# A nanobody interface with thioredoxin domain-containing protein 17

The target is thioredoxin domain-containing protein 17 from Endopterygota.

Target sequence: MVSNVEIKGFQEFAKYTQNIDPNGPPVFFYFSGEKSADGNSWCPDCVEAEPIVKAYLTELKKSVIFAYVDVGNREYWKDKACPFRTDSRTRLMVIPTIVKWKGVQRLEGEQCTKRELLQMLFEEED

Starting nanobody, numbered sequentially along the chain: EVQLVESGGGLVQAGGSLRLSCVASGITLRNSILAWYRQPPGNERDWVATILRKSSVSADSVKGRFTVSRDNAKNTLYLQMNSLEPEDTATYYCWDNQKLIWGQGTLVTVSS

This is the structural model for those sequences.
């Protein structure tokens, strides 16, 4: 069963990570660009990957928390000082990116559209 | 001390082929999830392909032209590159997703 969480911006992300239950379900963060009123992100790669990831999650047989993280607008993200790029917990170089919290694995960009890699990230134990 | 050492890069004409090798030490490749990345001059690293325990997955830009494989007896990961184009010019890196280590890279230059 997948529990969905929505997080907007870095301060909300940072606060959320401080409260993650280490004995709870594994937490996966999906980092994506801000969506407009039409529901579409300014990030074309994020728009392509999101439905694929969500369709995969409907098939998942284990309990996880899927946290959708809105990283902000394009100008904010492209700034090299963007906290999502500089913070040691994220160090993002590209969006979309999926990070397993406290894991070593992540998927970046086009990798997020590949079913075999999604299966590796969400289903394989460390 | 885990190390990944790439080799096999060089200068090749467009339409040619190269085979890159990544020799691992300090780990057993049989149980590892490994990937090839490339960094074109002046650009960011791009994912090329990942080999899983029983399958492999490639970026769309190289699908059908590049094949990743492993030889567990030699503890070596391979990238067979065919139909090379100038856009394939890059330093190619081997990456172990579980140990979070990179190799030193091997330069491939494709001339037109």
């Amino acid at each position: 069963m997948v529990s969905n969480v929505e997080i907007k911006g870095f301060q909300e992300f940072a606060k959320y990570t401080q409260n993650i239950d280490p004995n709870g379900p594994p937490v996966f963060f999906y980092f994506s660009g801000e969506k407009s009123a039409d529901g579409n992100s300014w990030c074309p790669d994020c728009v392509e990957a999101e439905p694929i990831v969500k369709a995969y999650l409907t098939e998942l047989k284990k309990s996880v928390i899927f946290a959708y993280v809105d990283v902000g607008n394009r100008e904010y993200w492209k700034d090299k000082a963007c906290p999502f790029r500089t913070d040691s917990r994220t160090r993002l170089m590209v969006i979309p990116t999926i990070v397993k919290w406290k894991g070593v694995q992540r998927l970046e960009g086009e990798q997020c559209t590949k079913r075999e890699l999604l299966q590796m990230l969400f289903e394989e134990e460390d | 001390e885990v190390q990944l050492v790439e080799s096999g890069g060089g200068l090749v004409q467009a339409g040619g082929s190269l085979r890159l090798s990544c020799v691992a030490s300090g780990i057993t490749l049989r149980n590892s999830i490994l990937a090839w990345y490339r960094q074109p001059p002046g650009n960011e690293r791009d994912w090329v392909a990942t080999i899983l325990r029983k399958s492999s997955v490639s970026a769309d830009s190289v699908k059908g032209r590049f094949t990743v494989s492993r030889d567990n007896a030699k503890n070596t990961l391979y990238l067979q590159m065919n139909s090379l184009e100038p856009e394939d010019t890059a330093t190619y890196y081997c990456w172990d997703n579980q140990k979070l280590i990179w190799g030193q890279g091997t330069l491939v230059t494709v001339s037109s």

Nothing here is measured experimentally: all structures and binding effects are computational predictions.

## CDR1, CDR2 and the target helix around L117

The first mutant is V57A+N97Q. In the starting binder, V57 of CDR2 rests against target K114, while N97 of CDR3 only grazes V104, Q105, R106 and M120. The pair is predicted to strengthen binding and becomes the parent, the design on which further substitutions are made. A57 lies against both K114 and L117, and binder S58 gains a backbone hydrogen bond to K114. Q97 still makes only light contact. A smaller residue at 57 may let CDR2 settle closer, although neither substitution is tested alone.

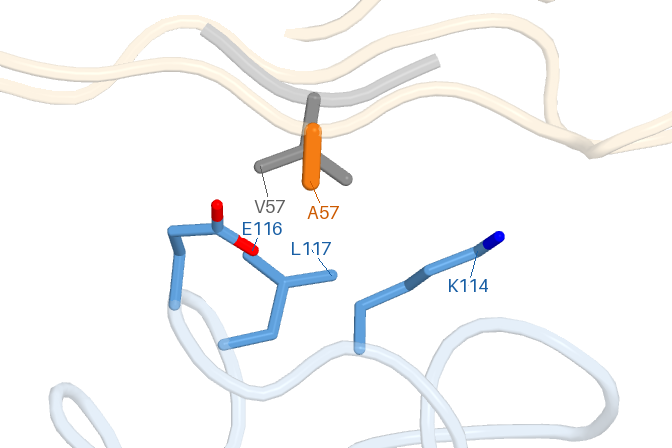
V57A beside target K114, E116 and L117, with the old side chain gray, the new one orange and target residues blue. Here and below, any dashes link polar atoms that lie close in one sampled model; the text follows the consensus of the predictions, so the two can differ.

I33Y replaces a CDR1 isoleucine that packs against target M120. The mutant ranks about level with the parent and is not kept. Y33 retains the M120 contact and adds a hydrogen bond to target E124. Such a bond can be worth little, since both partners must give up water to form it.

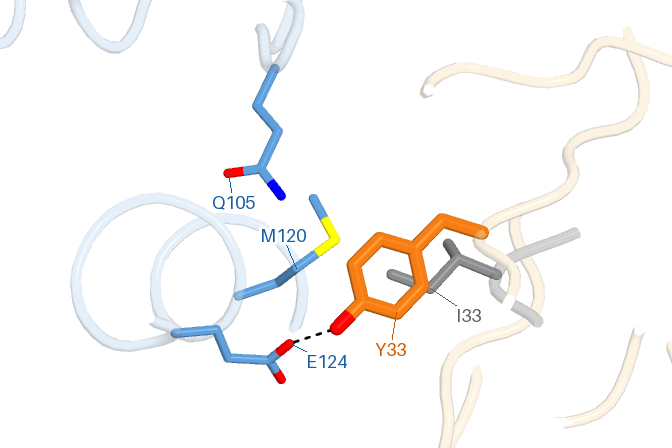
I33Y with target Q105, M120 and E124.

In CDR2, L52 sits against target E116 and L117. With L52F the modelled interface improves, and this mutant becomes the parent. F52 packs on M120 instead, and binder I33 now meets Q105. Hydrogen bonds also appear from binder Y37 to target E108 and from binder T50 to target Q111. Aromatic rings pair well with methionine, which may explain the gain along with these wider adjustments.

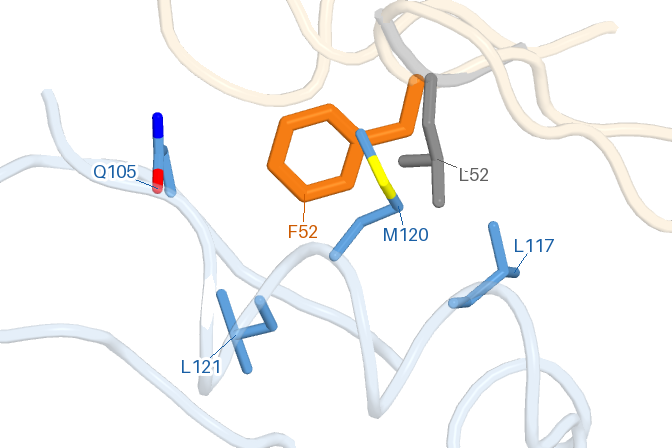
L52F with target Q105, L117, M120 and L121, the old binder laid onto the new pose.

A57I+Q97Y changes the alanine against target K114 and L117, together with a glutamine that now hydrogen-bonds to Q111 and the backbone of R106. Binding is predicted to weaken sharply, so the parent stays. The complex cannot be modelled with confidence, leaving no new contacts to interpret. Both replacements are bulkier and might crowd the interface.

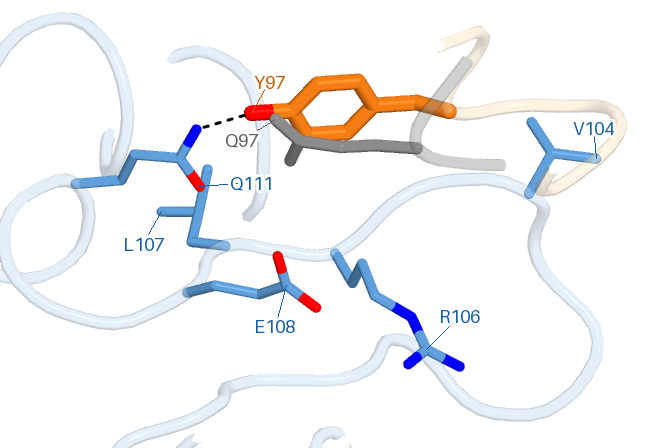
Q97Y with target V104, R106, L107, E108 and Q111.

I33W+A57Y puts large rings where I33 touches target Q105 and A57 touches K114 and L117. This mutant underperforms badly in silico and is dropped. W33 spreads over V104, Q105, L107, M120 and L121 and bonds to the R106 backbone, while Y57 adds E116 to its neighbors. However, binder F52 leaves M120, and binder R53 loses its salt bridge to E124. The new bulk appears to displace interactions more useful than those it creates.

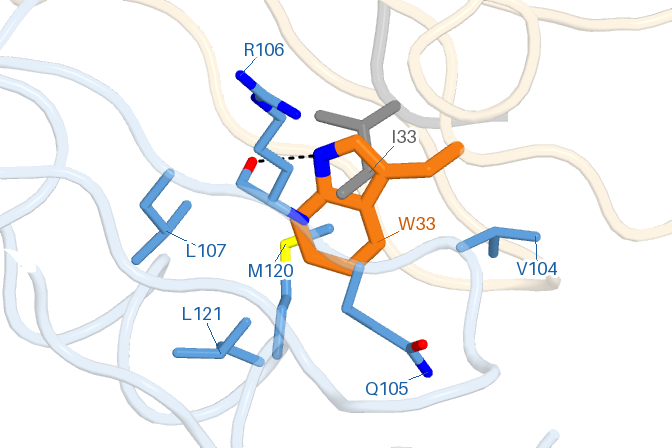
I33W among target V104, Q105, R106, L107, M120 and L121.

## The edge of CDR2 and the CDR3 loop

S56P+A59D alters peripheral residues: binder S56 just brushes target E116, and A59 just brushes E110. The mutant ranks lower and is set aside. P56 remains marginal, D59 brings its negative charge against E110, and binder D60 loses its backbone hydrogen bond to that glutamate. Charge repulsion or the backbone restraint of proline could be responsible, and this pair cannot separate them.

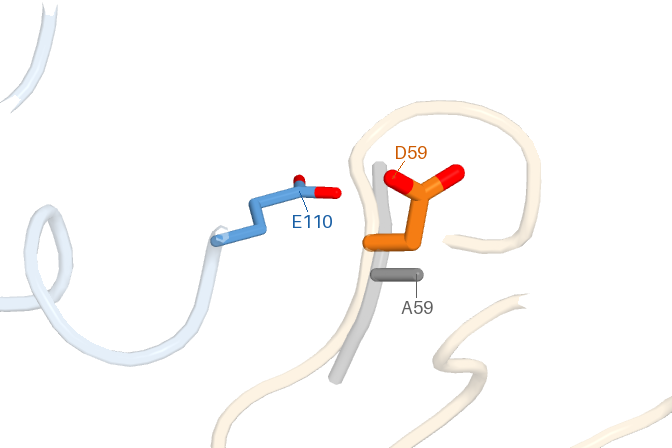
A59D next to target E110.

Q98T+L100F acts on CDR3, where Q98 lies on target V104 and Q105, and L100 on R91 and R106. The mutant is predicted to bind better and takes over as parent. T98 keeps the V104 contact, F100 keeps both arginines, and binder Q97 now packs against E108. A phenyl ring offers arginine a broad face for stacking and cation–π attraction. That is a plausible source of the gain, though T98 may contribute.

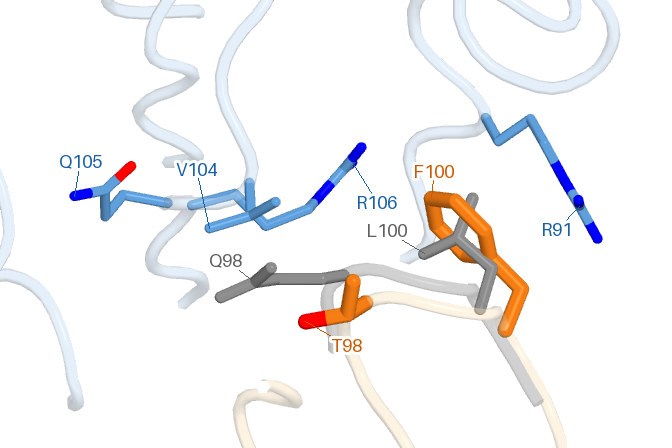
L100F and Q98T with target R91, V104, Q105 and R106.

In W95Y+F100Q, the binder gives up that ring and a tryptophan that packs on target M93 and hydrogen-bonds to E108. The modelled interface deteriorates, and the parent is retained. Y95 still reaches M93 but lacks the E108 bond, and Q100 trades arginine packing for a bond to the R91 backbone. Binder Y37 switches from E108 to Q111, and binder W102 leaves M93. The new polar contacts apparently cannot repay these losses.

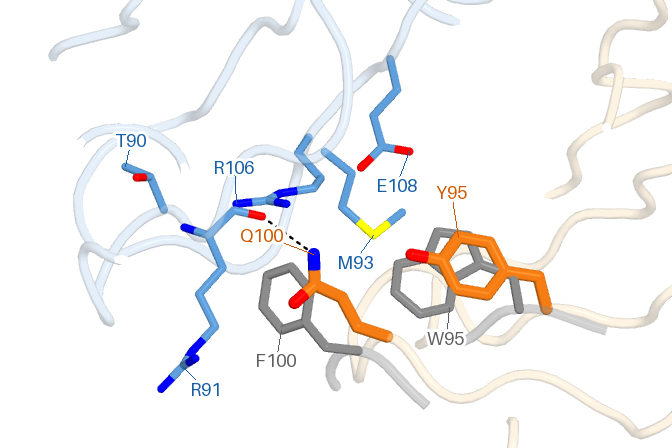
F100Q and W95Y with target T90, R91, M93, R106 and E108.

A57F+F100Y enlarges the alanine on target K114 and L117 and adds a hydroxyl to the ring on R91 and R106. It ranks far lower than the parent and is discarded. Both residues change partners: F57 lies on Q119 and M120, and Y100 on M93 and E108. The binder's framework residue W47 also loses E110 and Q111. Such a rearrangement suggests that the original fit cannot accommodate one or both substitutions.

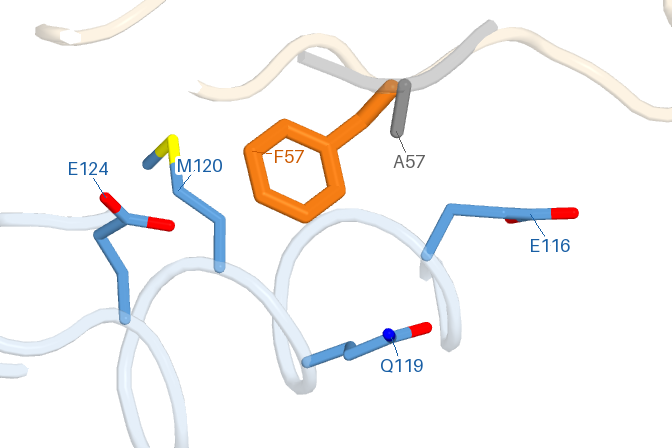
A57F with target E116, Q119, M120 and E124, the old binder laid onto the new pose.

A59D+Q97R introduces opposite charges. Binder A59 only skims target E110 and K114, whereas Q97 packs on E108 and bonds to Q111 and the R106 backbone. Much weaker binding is predicted, and the parent stands. No reliable binding geometry emerges, so any explanation is tentative. Arginine might seem a good partner for E108, but it is longer than glutamine and cannot accept hydrogen bonds as an amide does.

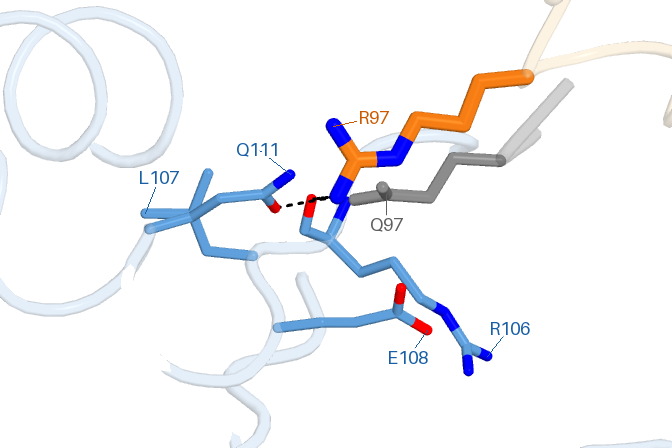
Q97R with target R106, L107, E108 and Q111.

## Around target E110 and the R91–R106 patch

S58D+A59I changes a serine whose backbone bonds to target K114, and the lightly engaged alanine beside it. Predicted binding is essentially unchanged, and neither substitution is adopted. D58 preserves the K114 bond, which needs no particular side chain. I59 packs on E110, while binder D60 loses both its backbone bond to E110 and its proximity to that like charge. These effects may roughly cancel.

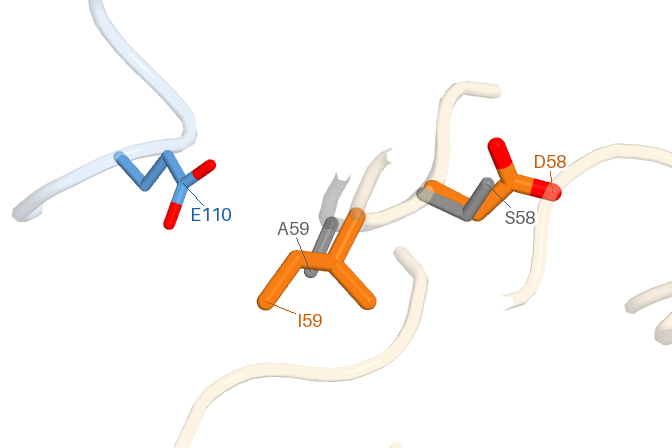
S58D and A59I near target E110.

F100Q on its own removes the binder's ring from target R91 and R106. The mutant is predicted to bind far worse and is not kept. Q100 hardly reaches either arginine, so this single substitution supports the idea that packing here matters. The penalty is larger than with W95Y+F100Q, a reminder that effects need not add up simply.

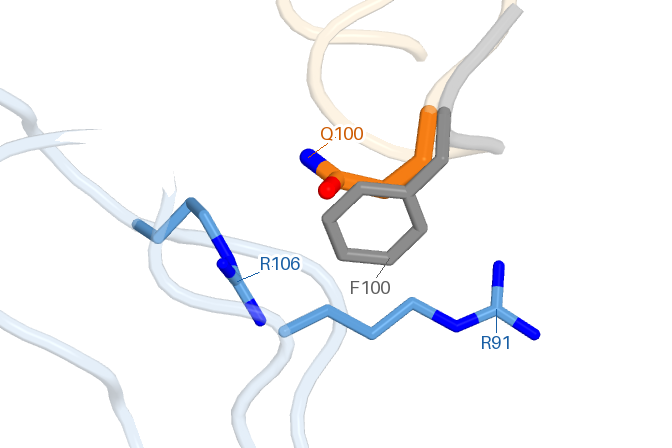
F100Q with target R91 and R106.

T98W+F100Y replaces the threonine on target V104 and the phenylalanine on R91 and R106. The modelled interface deteriorates markedly, leaving the parent in place. W98 still touches V104, while Y100 hydrogen-bonds to R106 instead of packing on the arginines. Binder W95 and Q97 lose their E108 contacts, and W102 loses M93. An aromatic ring at 100 is apparently not enough to hold CDR3 in place, although tyrosine is never tested without a second substitution.

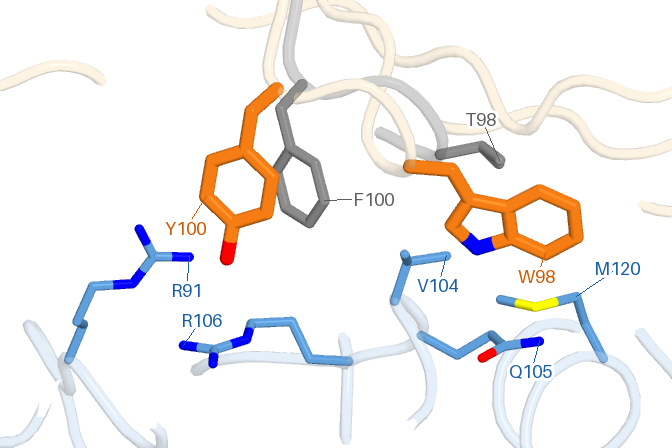
F100Y and T98W with target R91, V104, Q105, R106 and M120, the old binder laid onto the new pose.

## CDR2 and the surface from E110 to E125

F52M+S58W exchanges the binder's ring on target M120 and the serine whose backbone holds K114. In silico it underperforms by a wide margin, and it is not carried forward. M52 touches E116, L117 and M120, and W58 keeps the backbone bond, but the binder shifts on the target. Binder I33 loses Q105, T50 loses its bond to Q111, and R53 loses its salt bridge to E124. Either a flexible residue at 52 or a bulky one at 58 could cause this movement.

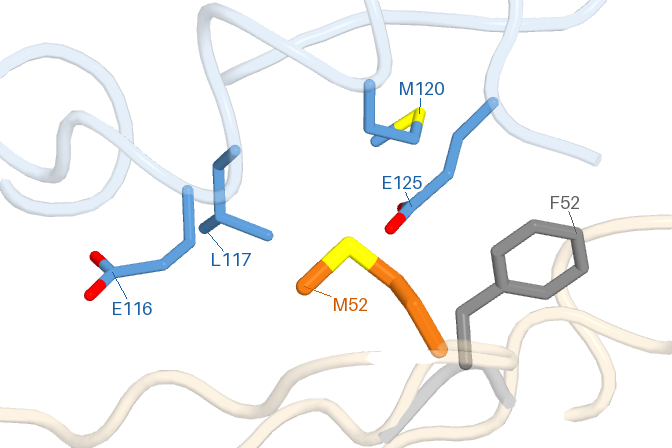
F52M with target E116, L117, M120 and E125, the old binder laid onto the new pose.

A59D alone replaces the alanine that skims target E110 and K114. The ranking hardly moves, and the parent is unchanged. D59 presses against the like-charged E110, and the binder loses the R53 salt bridge and the backbone bonds of S58 and D60. The contacts do not explain this tolerance. The result does point to Q97R, alone or in combination, as the problem in A59D+Q97R. It also casts suspicion on S56P in S56P+A59D, though that mutant had an earlier parent.

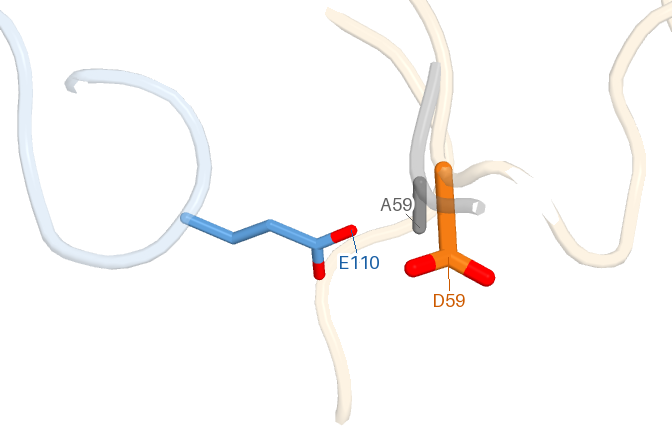
A59D beside target E110.

S58N+A59N places amides at the serine bonded through its backbone to target K114 and the alanine near E110. This mutant performs much like the parent in silico and is not adopted. N59 hydrogen-bonds to E110, but N58 only grazes K114, and binder D60 loses its backbone bond to E110 while moving away from its charge. This edge seems able to swap polar contacts with little net effect.

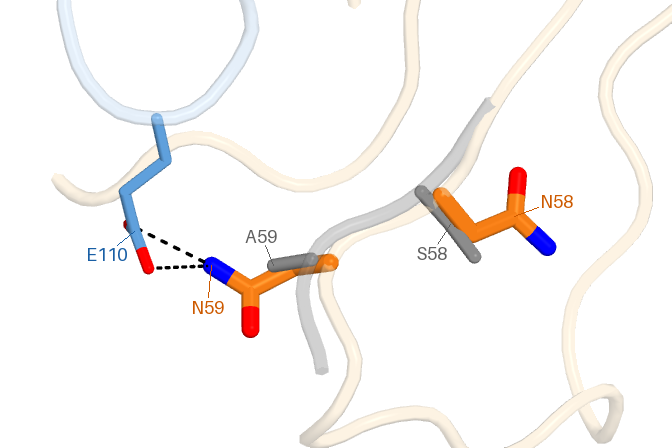
A59N and S58N near target E110.

F52M+R53M removes the ring on target M120 and an arginine that forms a salt bridge with E124 and bonds to the E125 backbone. The pair is predicted to weaken binding greatly and is dropped. Both methionines reach M120, as does binder K54, and M52 also touches L117, which binder W47 loses. Extra packing on M120 seems a poor substitute for the ring and the charge pair, whose separate contributions remain unresolved.

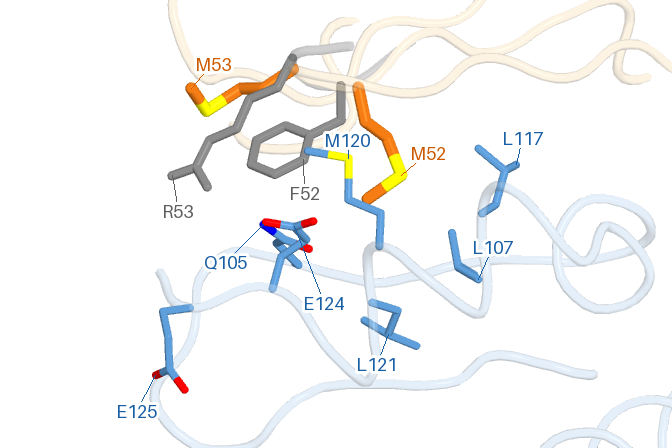
F52M and R53M with target Q105, L107, L117, M120, L121, E124 and E125.

R53Q+Q97Y changes the same arginine on target E124 and E125, plus the glutamine that engages R106, E108 and Q111. The mutant ranks far lower, so the parent remains. Q53 scarcely touches E124, and Y97 retains only the Q111 bond. The binder also loses the T50 bond to Q111, the W95 bond to E108 and the T98 contact with V104. Disruption of both loops probably accounts for the size of the penalty.

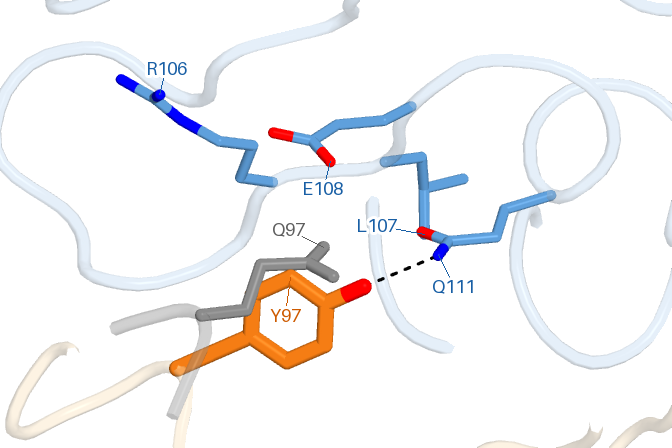
Q97Y shown against target R106, L107, E108 and Q111.

## What the target wants from a binder

The best design carries L52F+V57A+N97Q+Q98T+L100F. It ranks far higher than the starting nanobody, and its interface is predicted with confidence.

Its sequence is: EVQLVESGGGLVQAGGSLRLSCVASGITLRNSILAWYRQPPGNERDWVATIFRKSSASADSVKGRFTVSRDNAKNTLYLQMNSLEPEDTATYYCWDQTKFIWGQGTLVTVSS

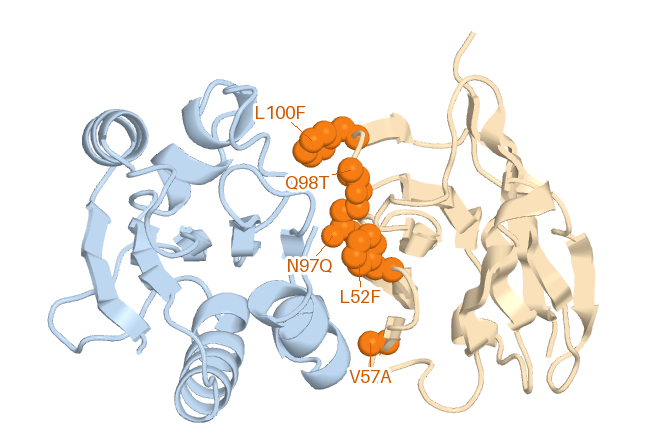
The final complex, with the target pale blue, the binder pale orange and side chains that differ from the start as orange spheres.

The predictions favor phenylalanine at binder position 52, against target M120, and at 100, against R91 and R106. These preferences have the most direct support, because single substitutions test them. The favored design also has a small alanine at 57 against target K114 and L117, a compact threonine at 98 on V104, and a glutamine at 97 whose amide bonds to Q111 and the R106 backbone. Binder R53 supplies a positive charge for E124, and W95 spans M93 and E108. Evidence for these residues comes only from paired substitutions.

Binder framework residues Y37, W47, D60 and W102 complete the surface, meeting target E108, the E110–L117 stretch and M93, but are never varied. Binder positions 58 and 59 accept several side chains without predicted gain, as 33 accepts tyrosine.

The predictions argue against glutamine at 100 and, less directly, against bulk at 57, tyrosine or arginine at 97, and loss of the charge at 53. Above all, they favor a close fit that keeps CDR2 and CDR3 seated together over larger side chains that add local contacts while dislodging their neighbors.